# Shaping an antibody against the P-II protein of Mycobacterium tuberculosis

A tyrosine in a long, tyrosine-bearing stretch of the target met a phenylalanine from the antibody's CDR-H3, one aromatic side chain against another. That target was nitrogen regulatory protein P-II from Mycobacterium tuberculosis, and the binder was an antibody Fv. Every structure and binding effect described here was computed, not measured.

Target sequence: MKLITAIVKPFTLDDVKTSLEDAGVLGMTVSEIQGYGRQKGHTEVYRGAEYSVDFVPKVRIEVVVDDSIVDKVVDSIVRAARTGKIGDGKVWVSPVDTIVRVRTGERGHDAL

Starting antibody: VH: QITLKESGPTLVKPTQTLTLTCTFSGFVPGVTNYEASWIRQPPGKALEWLASINWNNNKFYNPSLKSRLTVTKDTSKNQVVLTMTNMDPVDTATYYCARAYFFRIIYWGQGTLVTVSS VL: DIQMTQSPSSLSTSVGDRVTITCRASQDIDDKLAWYQQKPGKAPKLLIYDADVLKSGVASRFSGSGSGTDFTFTISSLQPEDVATYFCQQYYDLPITFGQGTKLEIK

Positions are numbered sequentially along each chain, not by an antibody convention. The tyrosine was target Y46, and its partner was heavy-chain F103. Elsewhere, CDR-H1 hydrogen-bonded to E32 on a target strand, both antibody chains touched target F11, and light-chain aspartates paired with target K85. Each design added substitutions to the working design, the best one so far, and was compared with it.

## CDR-H3 and its neighbours

The first design changed heavy-chain F to W at position 102 and light-chain D to M at position 93. Predicted affinity was probably lower. The phenylalanine had rested on target V56, and the larger tryptophan added H42, V45, Y46 and V53, while the methionine stayed peripheral. Some packing against target F11, E32 and T83 disappeared, which may have offset that wider reach.

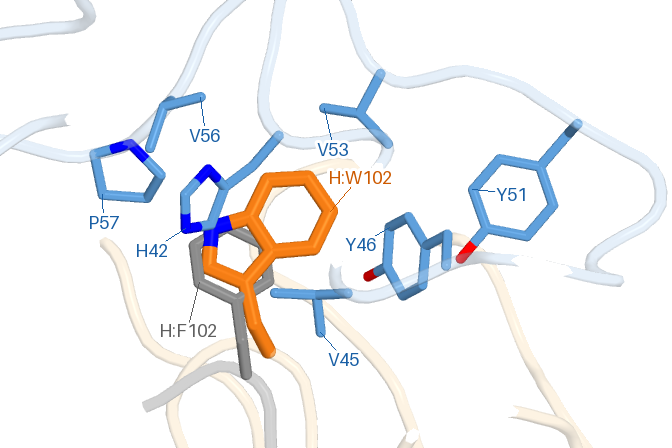
Heavy-chain F to W at position 102 near target H42, Y46 and V56, with the old side chain gray, the new one orange and target residues blue. Only one of the repeated predictions is pictured each time, with dashes for its possible hydrogen bonds; a bond that most other predictions lack is treated as absent in the text.

Next came heavy-chain Y to V at position 101 and light-chain V to N at position 53, which came out behind in the prediction. The tyrosine had covered target P10 and F11 and hydrogen-bonded to Q39, and the light-chain valine had lain against target T83 and K85. The new complex could not be placed reliably, so lost nonpolar packing is only a plausible explanation.

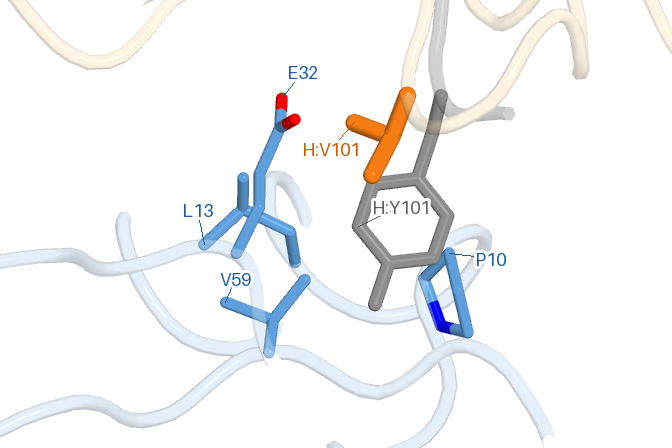
Heavy-chain Y to V at position 101 near target P10, L13 and E32, with the old binder laid onto the new pose.

Heavy-chain N to D at position 54 and R to M at position 104, with light-chain K to R at position 32, gave slightly higher predicted affinity. The aspartate hydrogen-bonded to and packed against target Y51, which the asparagine had only grazed. Methionine reached target F11, a suitably nonpolar partner, where the old arginine had found none. Light-chain R32 made no lasting contact. All three substitutions entered the working design.

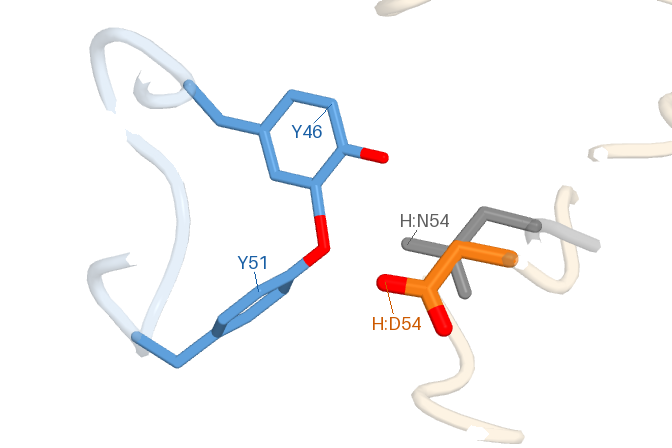
Heavy-chain N to D at position 54 beside target Y46 and Y51.

## The heavy-chain loops, from target E32 to P57

Three heavy-chain substitutions, V to F at positions 28 and 31 and T to S at position 32, left predicted affinity about the same. Position 28 let go of target L13, and position 31 now only brushed target E32, although the serine preserved a hydrogen bond to it. As the antibody shifted, heavy-chain P29 and G30 picked up contacts in the same area, perhaps compensating.

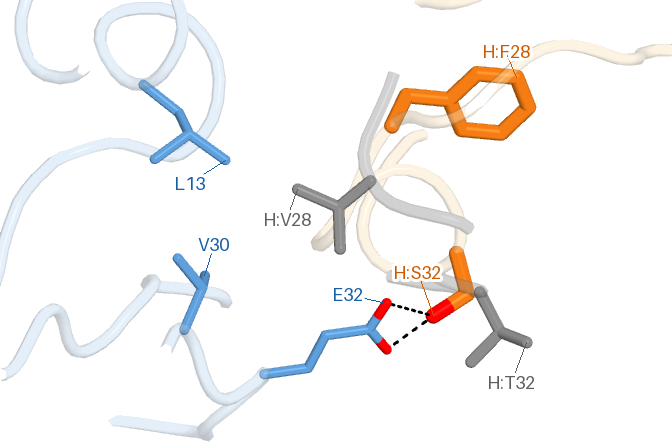
Heavy-chain T to S at position 32 and V to F at position 28, with target L13, V30 and E32.

With heavy-chain F to L at position 27 and W to A at position 55, plus light-chain D to Q at position 50, the antibody was less likely to bind, by the model. The leucine lost target L13, and the small alanine scarcely reached target P57, while the glutamine still lay against target K85. Aromatic rings pack well on proline, so removing the tryptophan may have contributed.

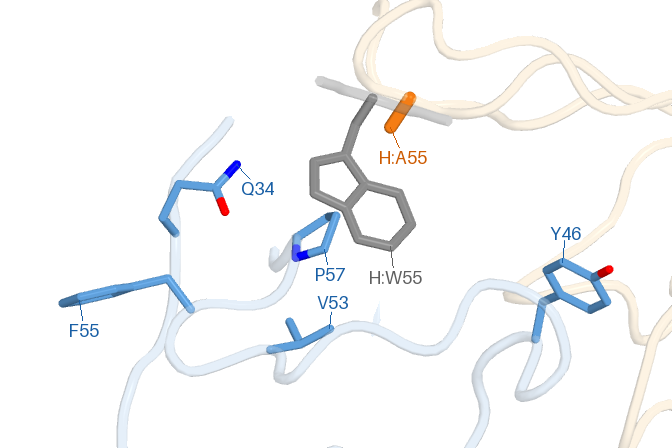
Heavy-chain W to A at position 55 near target Q34, F55 and P57.

Heavy-chain D to V at position 54 and F to K at position 102, with light-chain Y to E at position 92, lowered predicted affinity. Valine could not keep the hydrogen bond to target Y51. Lysine traded packing on target Y46 for a salt bridge to E44, and the new glutamate found no partner. The antibody also moved, loosening heavy-chain N33 from target E32 and P57.

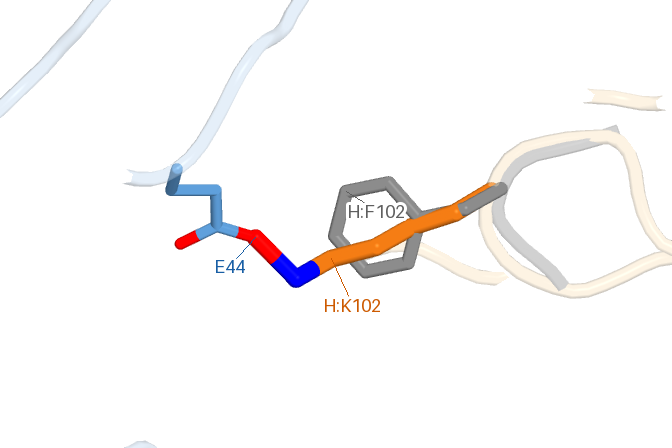
Heavy-chain F to K at position 102 and target E44, with the old binder laid onto the new pose.

Another design combined heavy-chain T to S at position 32, F to M at 102, F to Y at 103 and M to R at 104. It came out level in the prediction. Serine kept the hydrogen bonds to target E32. In a shifted pose, positions 102 and 103 left target Y46 for E44, V45 and V56, and the arginine exchanged target F11 for a salt bridge to E44. The trades apparently balanced.

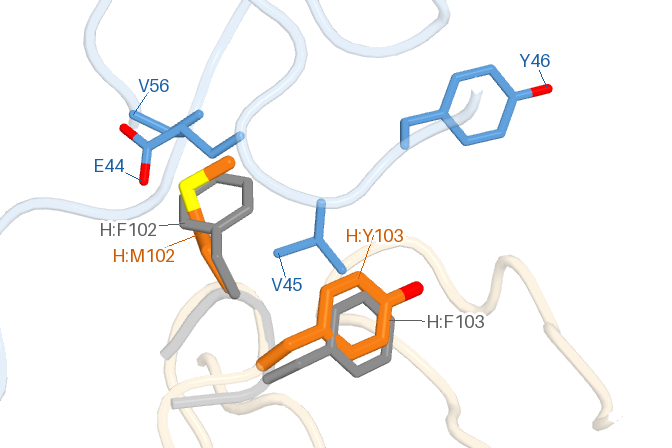
Heavy-chain F to M at position 102 and F to Y at 103, with target E44, V45, Y46 and V56.

Heavy-chain V to N at position 31, F to M at 103 and I to V at 106 made little difference to predicted affinity. The methionine held target Y46 and added V45, and the valine stayed on target F11, so both sites kept nonpolar partners. The asparagine gained a hydrogen bond to target E32 as heavy-chain T32 lost one.

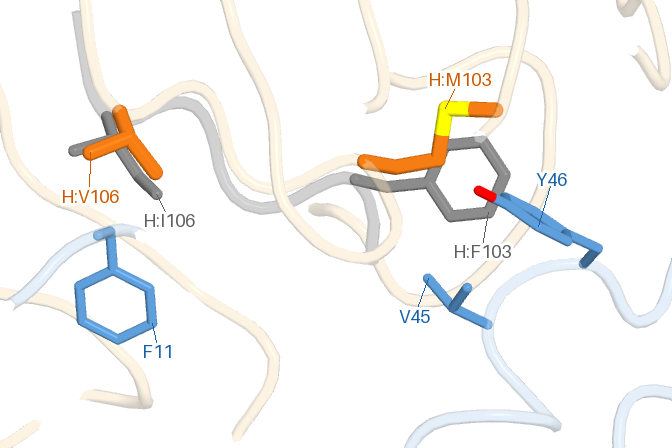
Heavy-chain F to M at position 103 and I to V at 106, with target F11, V45 and Y46.

Changing heavy-chain N to P at position 33, F to L at 60 and F to D at 103 put the design behind in the prediction. Proline has no backbone NH to donate, and positions 32 and 33 both lost hydrogen bonds to target E32 as the pose changed. The leucine and aspartate turned to target R47, abandoning Y46, A49 and Y51. The aspartate's new salt bridge seemingly did not repay those losses.

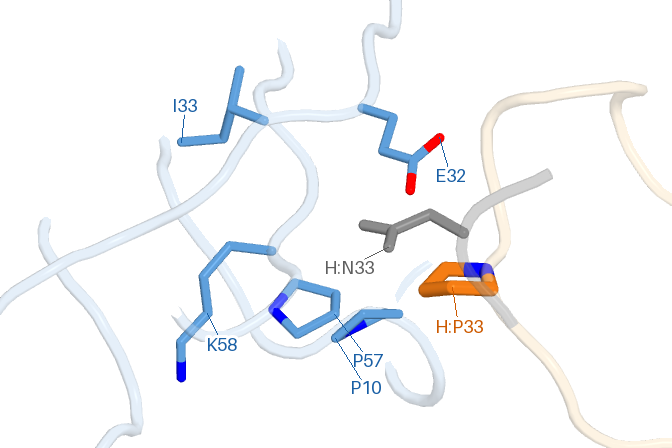
Heavy-chain N to P at position 33 among target P10, E32 and P57.

## CDR-H1 and the target strands

Heavy-chain V to F at position 31, T to S at 32 and N to L at 33 were joined by light-chain D to S at position 93. Predicted affinity was higher, and this became the working design. The leucine gave up a backbone hydrogen bond but lay against target E32, P57 and K58, whose carbon-rich portions can suit a nonpolar side chain. Heavy-chain S32 still bonded to target E32, which the new phenylalanine only skimmed, and light-chain S93 settled against target R47.

The same substitutions at 31 and 32 had appeared in an earlier, level design. That hints at heavy-chain L33 or light-chain S93 as the source of the gain, without isolating either.

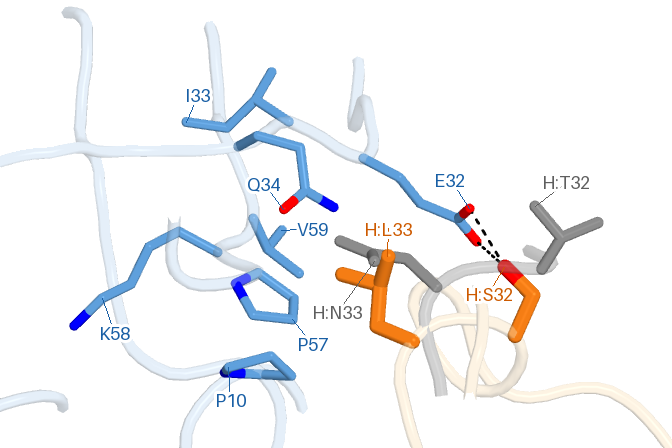
Heavy-chain N to L at position 33 and T to S at 32, with target E32, P57 and K58.

Heavy-chain V to F at position 28 and N to D at position 57 made binding less likely, by the model. Position 28 swapped a faint touch on target D14 for one on L13, and position 57 had no stable contact either way. These local changes explain little, although hydrogen bonds to target P10, V45 and R47 vanished elsewhere.

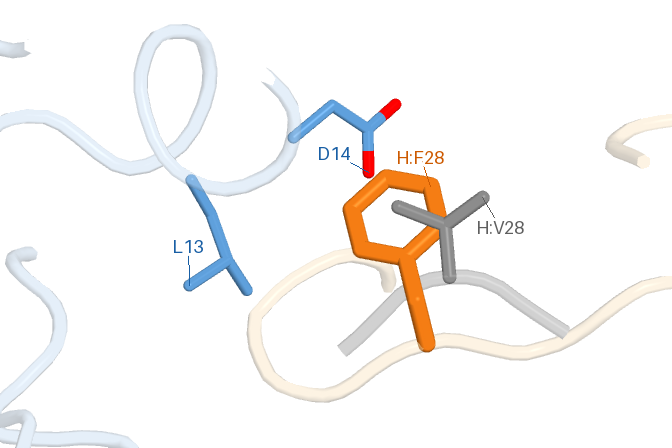
Heavy-chain V to F at position 28 beside target L13 and D14.

After heavy-chain L to F at position 33, K to E at 59 and F to M at 102, predicted affinity was essentially unchanged. The new ring kept the leucine's partners and added target P10, I33 and V59. Against that, position 59 lost its backbone hydrogen bond with target Y51, and the methionine no longer reached target H42 or P57.

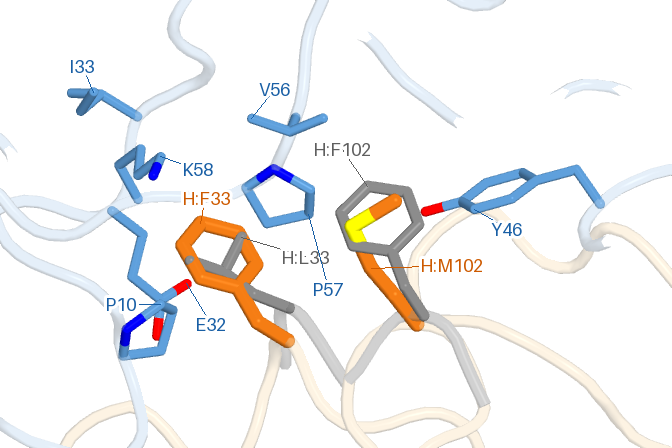
Heavy-chain L to F at position 33 and F to M at 102, with target P10, E32, Y46 and P57.

A design with heavy-chain G to Y at position 30, L to I at 33 and F to Y at 60 fell behind in the prediction. Position 30 gained packing on target L13 and V30 but lost its backbone bond to E32. Isoleucine, which branches closer to the backbone than leucine, gained target P10 but lost P57 and K58. Position 60 lost target Y46, and a shift in pose made the causes hard to separate.

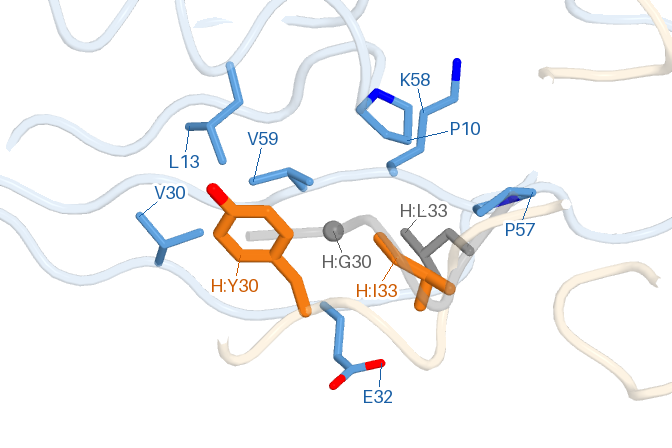
Heavy-chain L to I at position 33 and G to Y at 30, with target L13, V30, E32 and P57.

Heavy-chain L to F at position 33 and F to M at 102 returned, now with F to Y at 103 and M to S at 104. Predicted affinity dropped. Position 33 traded target K58 for I33, and position 102 left target H42, Y46 and P57. The tyrosine hydrogen-bonded to target Y46, but the short serine lost F11. Since the first two substitutions had been tolerated in other company, the changes at 103 and 104 are the likelier causes.

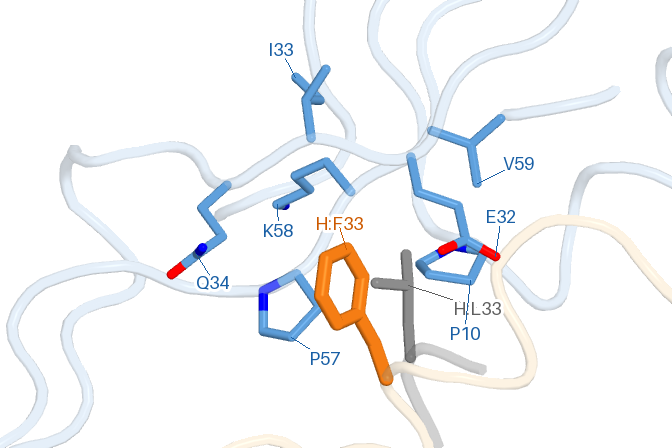
Heavy-chain L to F at position 33 among target E32, I33, P57 and K58.

## CDR-H1 and the light-chain loops

Heavy-chain G to N at position 30 and light-chain Y to D at position 92 finished about even in the prediction. The asparagine lost the glycine's backbone bond to target E32, and the aspartate left target R47 to hover near E44 and V45. Heavy-chain D54 gained a hydrogen bond to target Y46, but the contacts do not clearly explain why the losses cost so little.

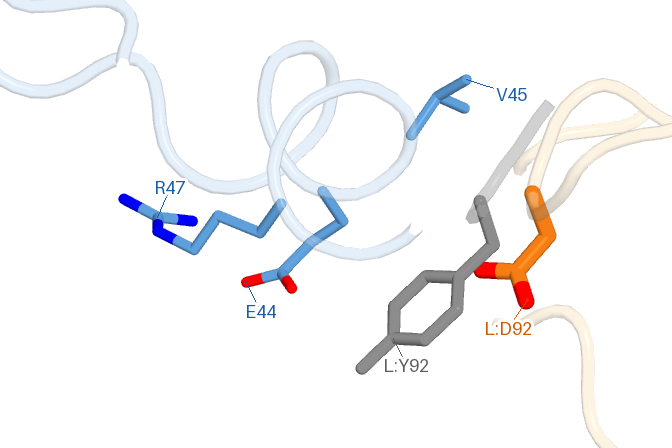
Light-chain Y to D at position 92 near target E44, V45 and R47.

Heavy-chain V to F at position 28, P to Y at 29 and Y to F at 34, with light-chain R to Y at position 32, left the antibody about as likely to bind, by the model. In a shifted pose, heavy-chain F28 took over target L13 and V30 from position 29. Position 34, now without its hydroxyl, lost its hold on target P10 and F11, while the light-chain tyrosine found target R47.

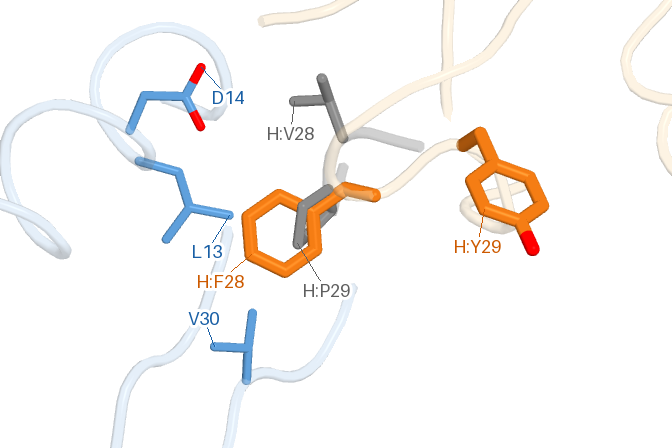
Heavy-chain V to F at position 28 and P to Y at 29, with target L13, D14 and V30.

Heavy-chain L to N at position 33 and M to R at 104 restored two starting residues, and predicted affinity was lower. The asparagine kept target P57 and hydrogen-bonded to Q34 but stopped packing on E32 and K58. The arginine again left target F11 for E44. This suggests that nonpolar packing served better at one or both positions, although that arginine had earlier appeared in a level design.

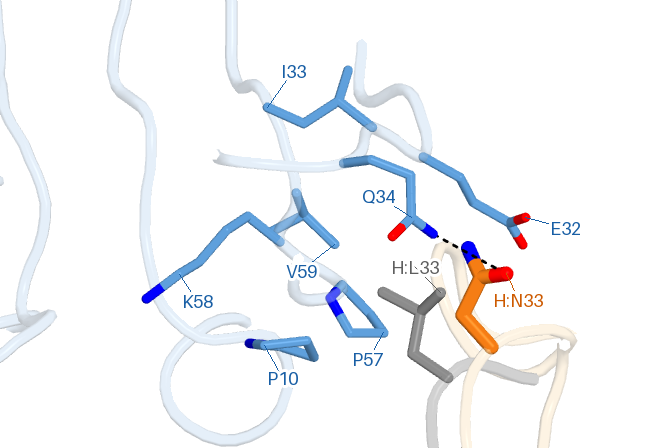
Heavy-chain L to N at position 33 among target E32, Q34, P57 and K58.

Heavy-chain V to F at position 28 and P to S at 29 came out slightly ahead in the prediction, and both joined the working design. The valine had hardly reached target D14, whereas the phenylalanine rested on L13. Serine gave up the proline's contacts, but heavy-chain F31 now packed on target L13 and E32, and heavy-chain S32 gained a backbone bond to that glutamate. Removing the rigid proline may have let the loop resettle.

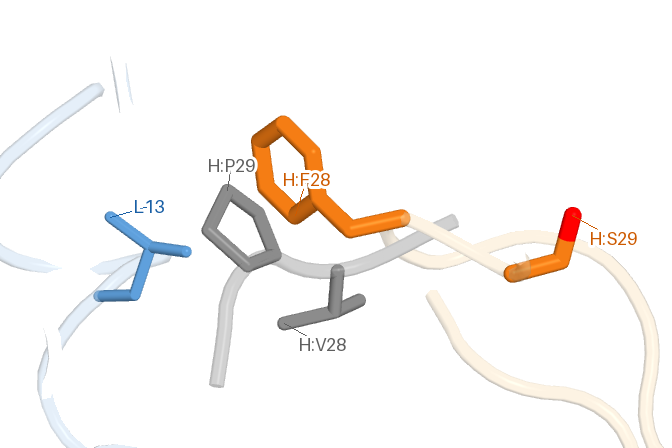
Heavy-chain P to S at position 29 and V to F at 28 near target L13, with the old binder laid onto the new pose.

Heavy-chain F to L at position 103 and light-chain V to L at position 53 yielded lower predicted affinity. The heavy-chain leucine kept target Y46 but lost V45, and the light-chain leucine kept target T83 but lost K85. Both positions remained nonpolar, so shape probably mattered.

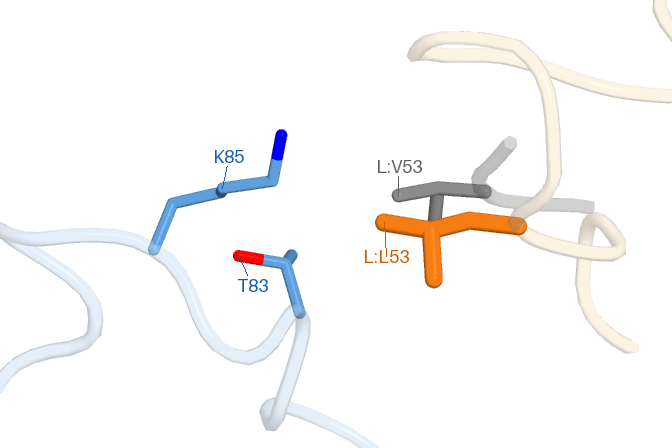
Light-chain V to L at position 53 beside target T83 and K85.

## The whole interface

The best design overall carried heavy-chain F28, S29, F31, S32, L33, D54 and M104, with light-chain R32 and S93. It came out far ahead of the starting antibody in the prediction, and its interface was modelled with moderate confidence.

Final antibody: VH: QITLKESGPTLVKPTQTLTLTCTFSGFFSGFSLYEASWIRQPPGKALEWLASIDWNNNKFYNPSLKSRLTVTKDTSKNQVVLTMTNMDPVDTATYYCARAYFFMIIYWGQGTLVTVSS VL: DIQMTQSPSSLSTSVGDRVTITCRASQDIDDRLAWYQQKPGKAPKLLIYDADVLKSGVASRFSGSGSGTDFTFTISSLQPEDVATYFCQQYYSLPITFGQGTKLEIK

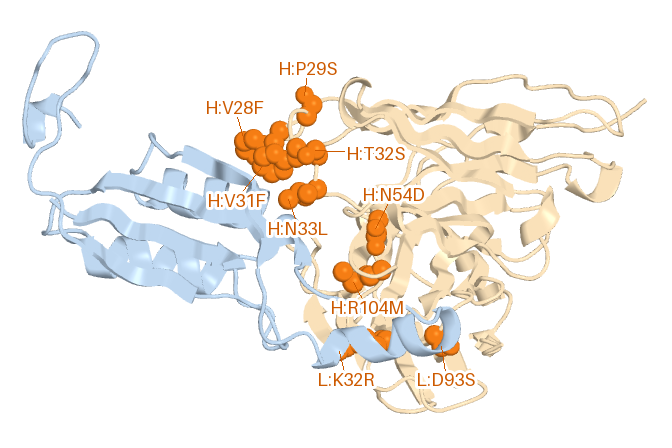
The final complex, with the target pale blue, the binder pale orange and side chains that differ from the start as orange spheres.

Because substitutions always came in groups, the preferences at single positions are inferences. In CDR-H1, the predictions favored phenylalanines at 28 and 31 over target L13, a small hydroxyl side chain at 32 for target E32, and leucine at 33 along the same strand, with backbone hydrogen bonds holding the loop there.

Elsewhere on the heavy chain, they favored aromatic rings: W55 on target P57, Y101 on target P10 and F11, and F60, F102 and F103 around target Y46. Nonpolar residues at 104 and 106 covered target F11, and methionine was sometimes tolerated at 102 or 103. On the light chain, the favored arrangement kept D31 and D52 paired with target K85, with a compact V53 alongside.

The predictions disfavored designs that put proline or isoleucine at heavy-chain 33, removed the rings at 55 or 101, or placed a charge at 102 or 103. No design that traded packing on target F11 or Y46 for a salt bridge came out ahead.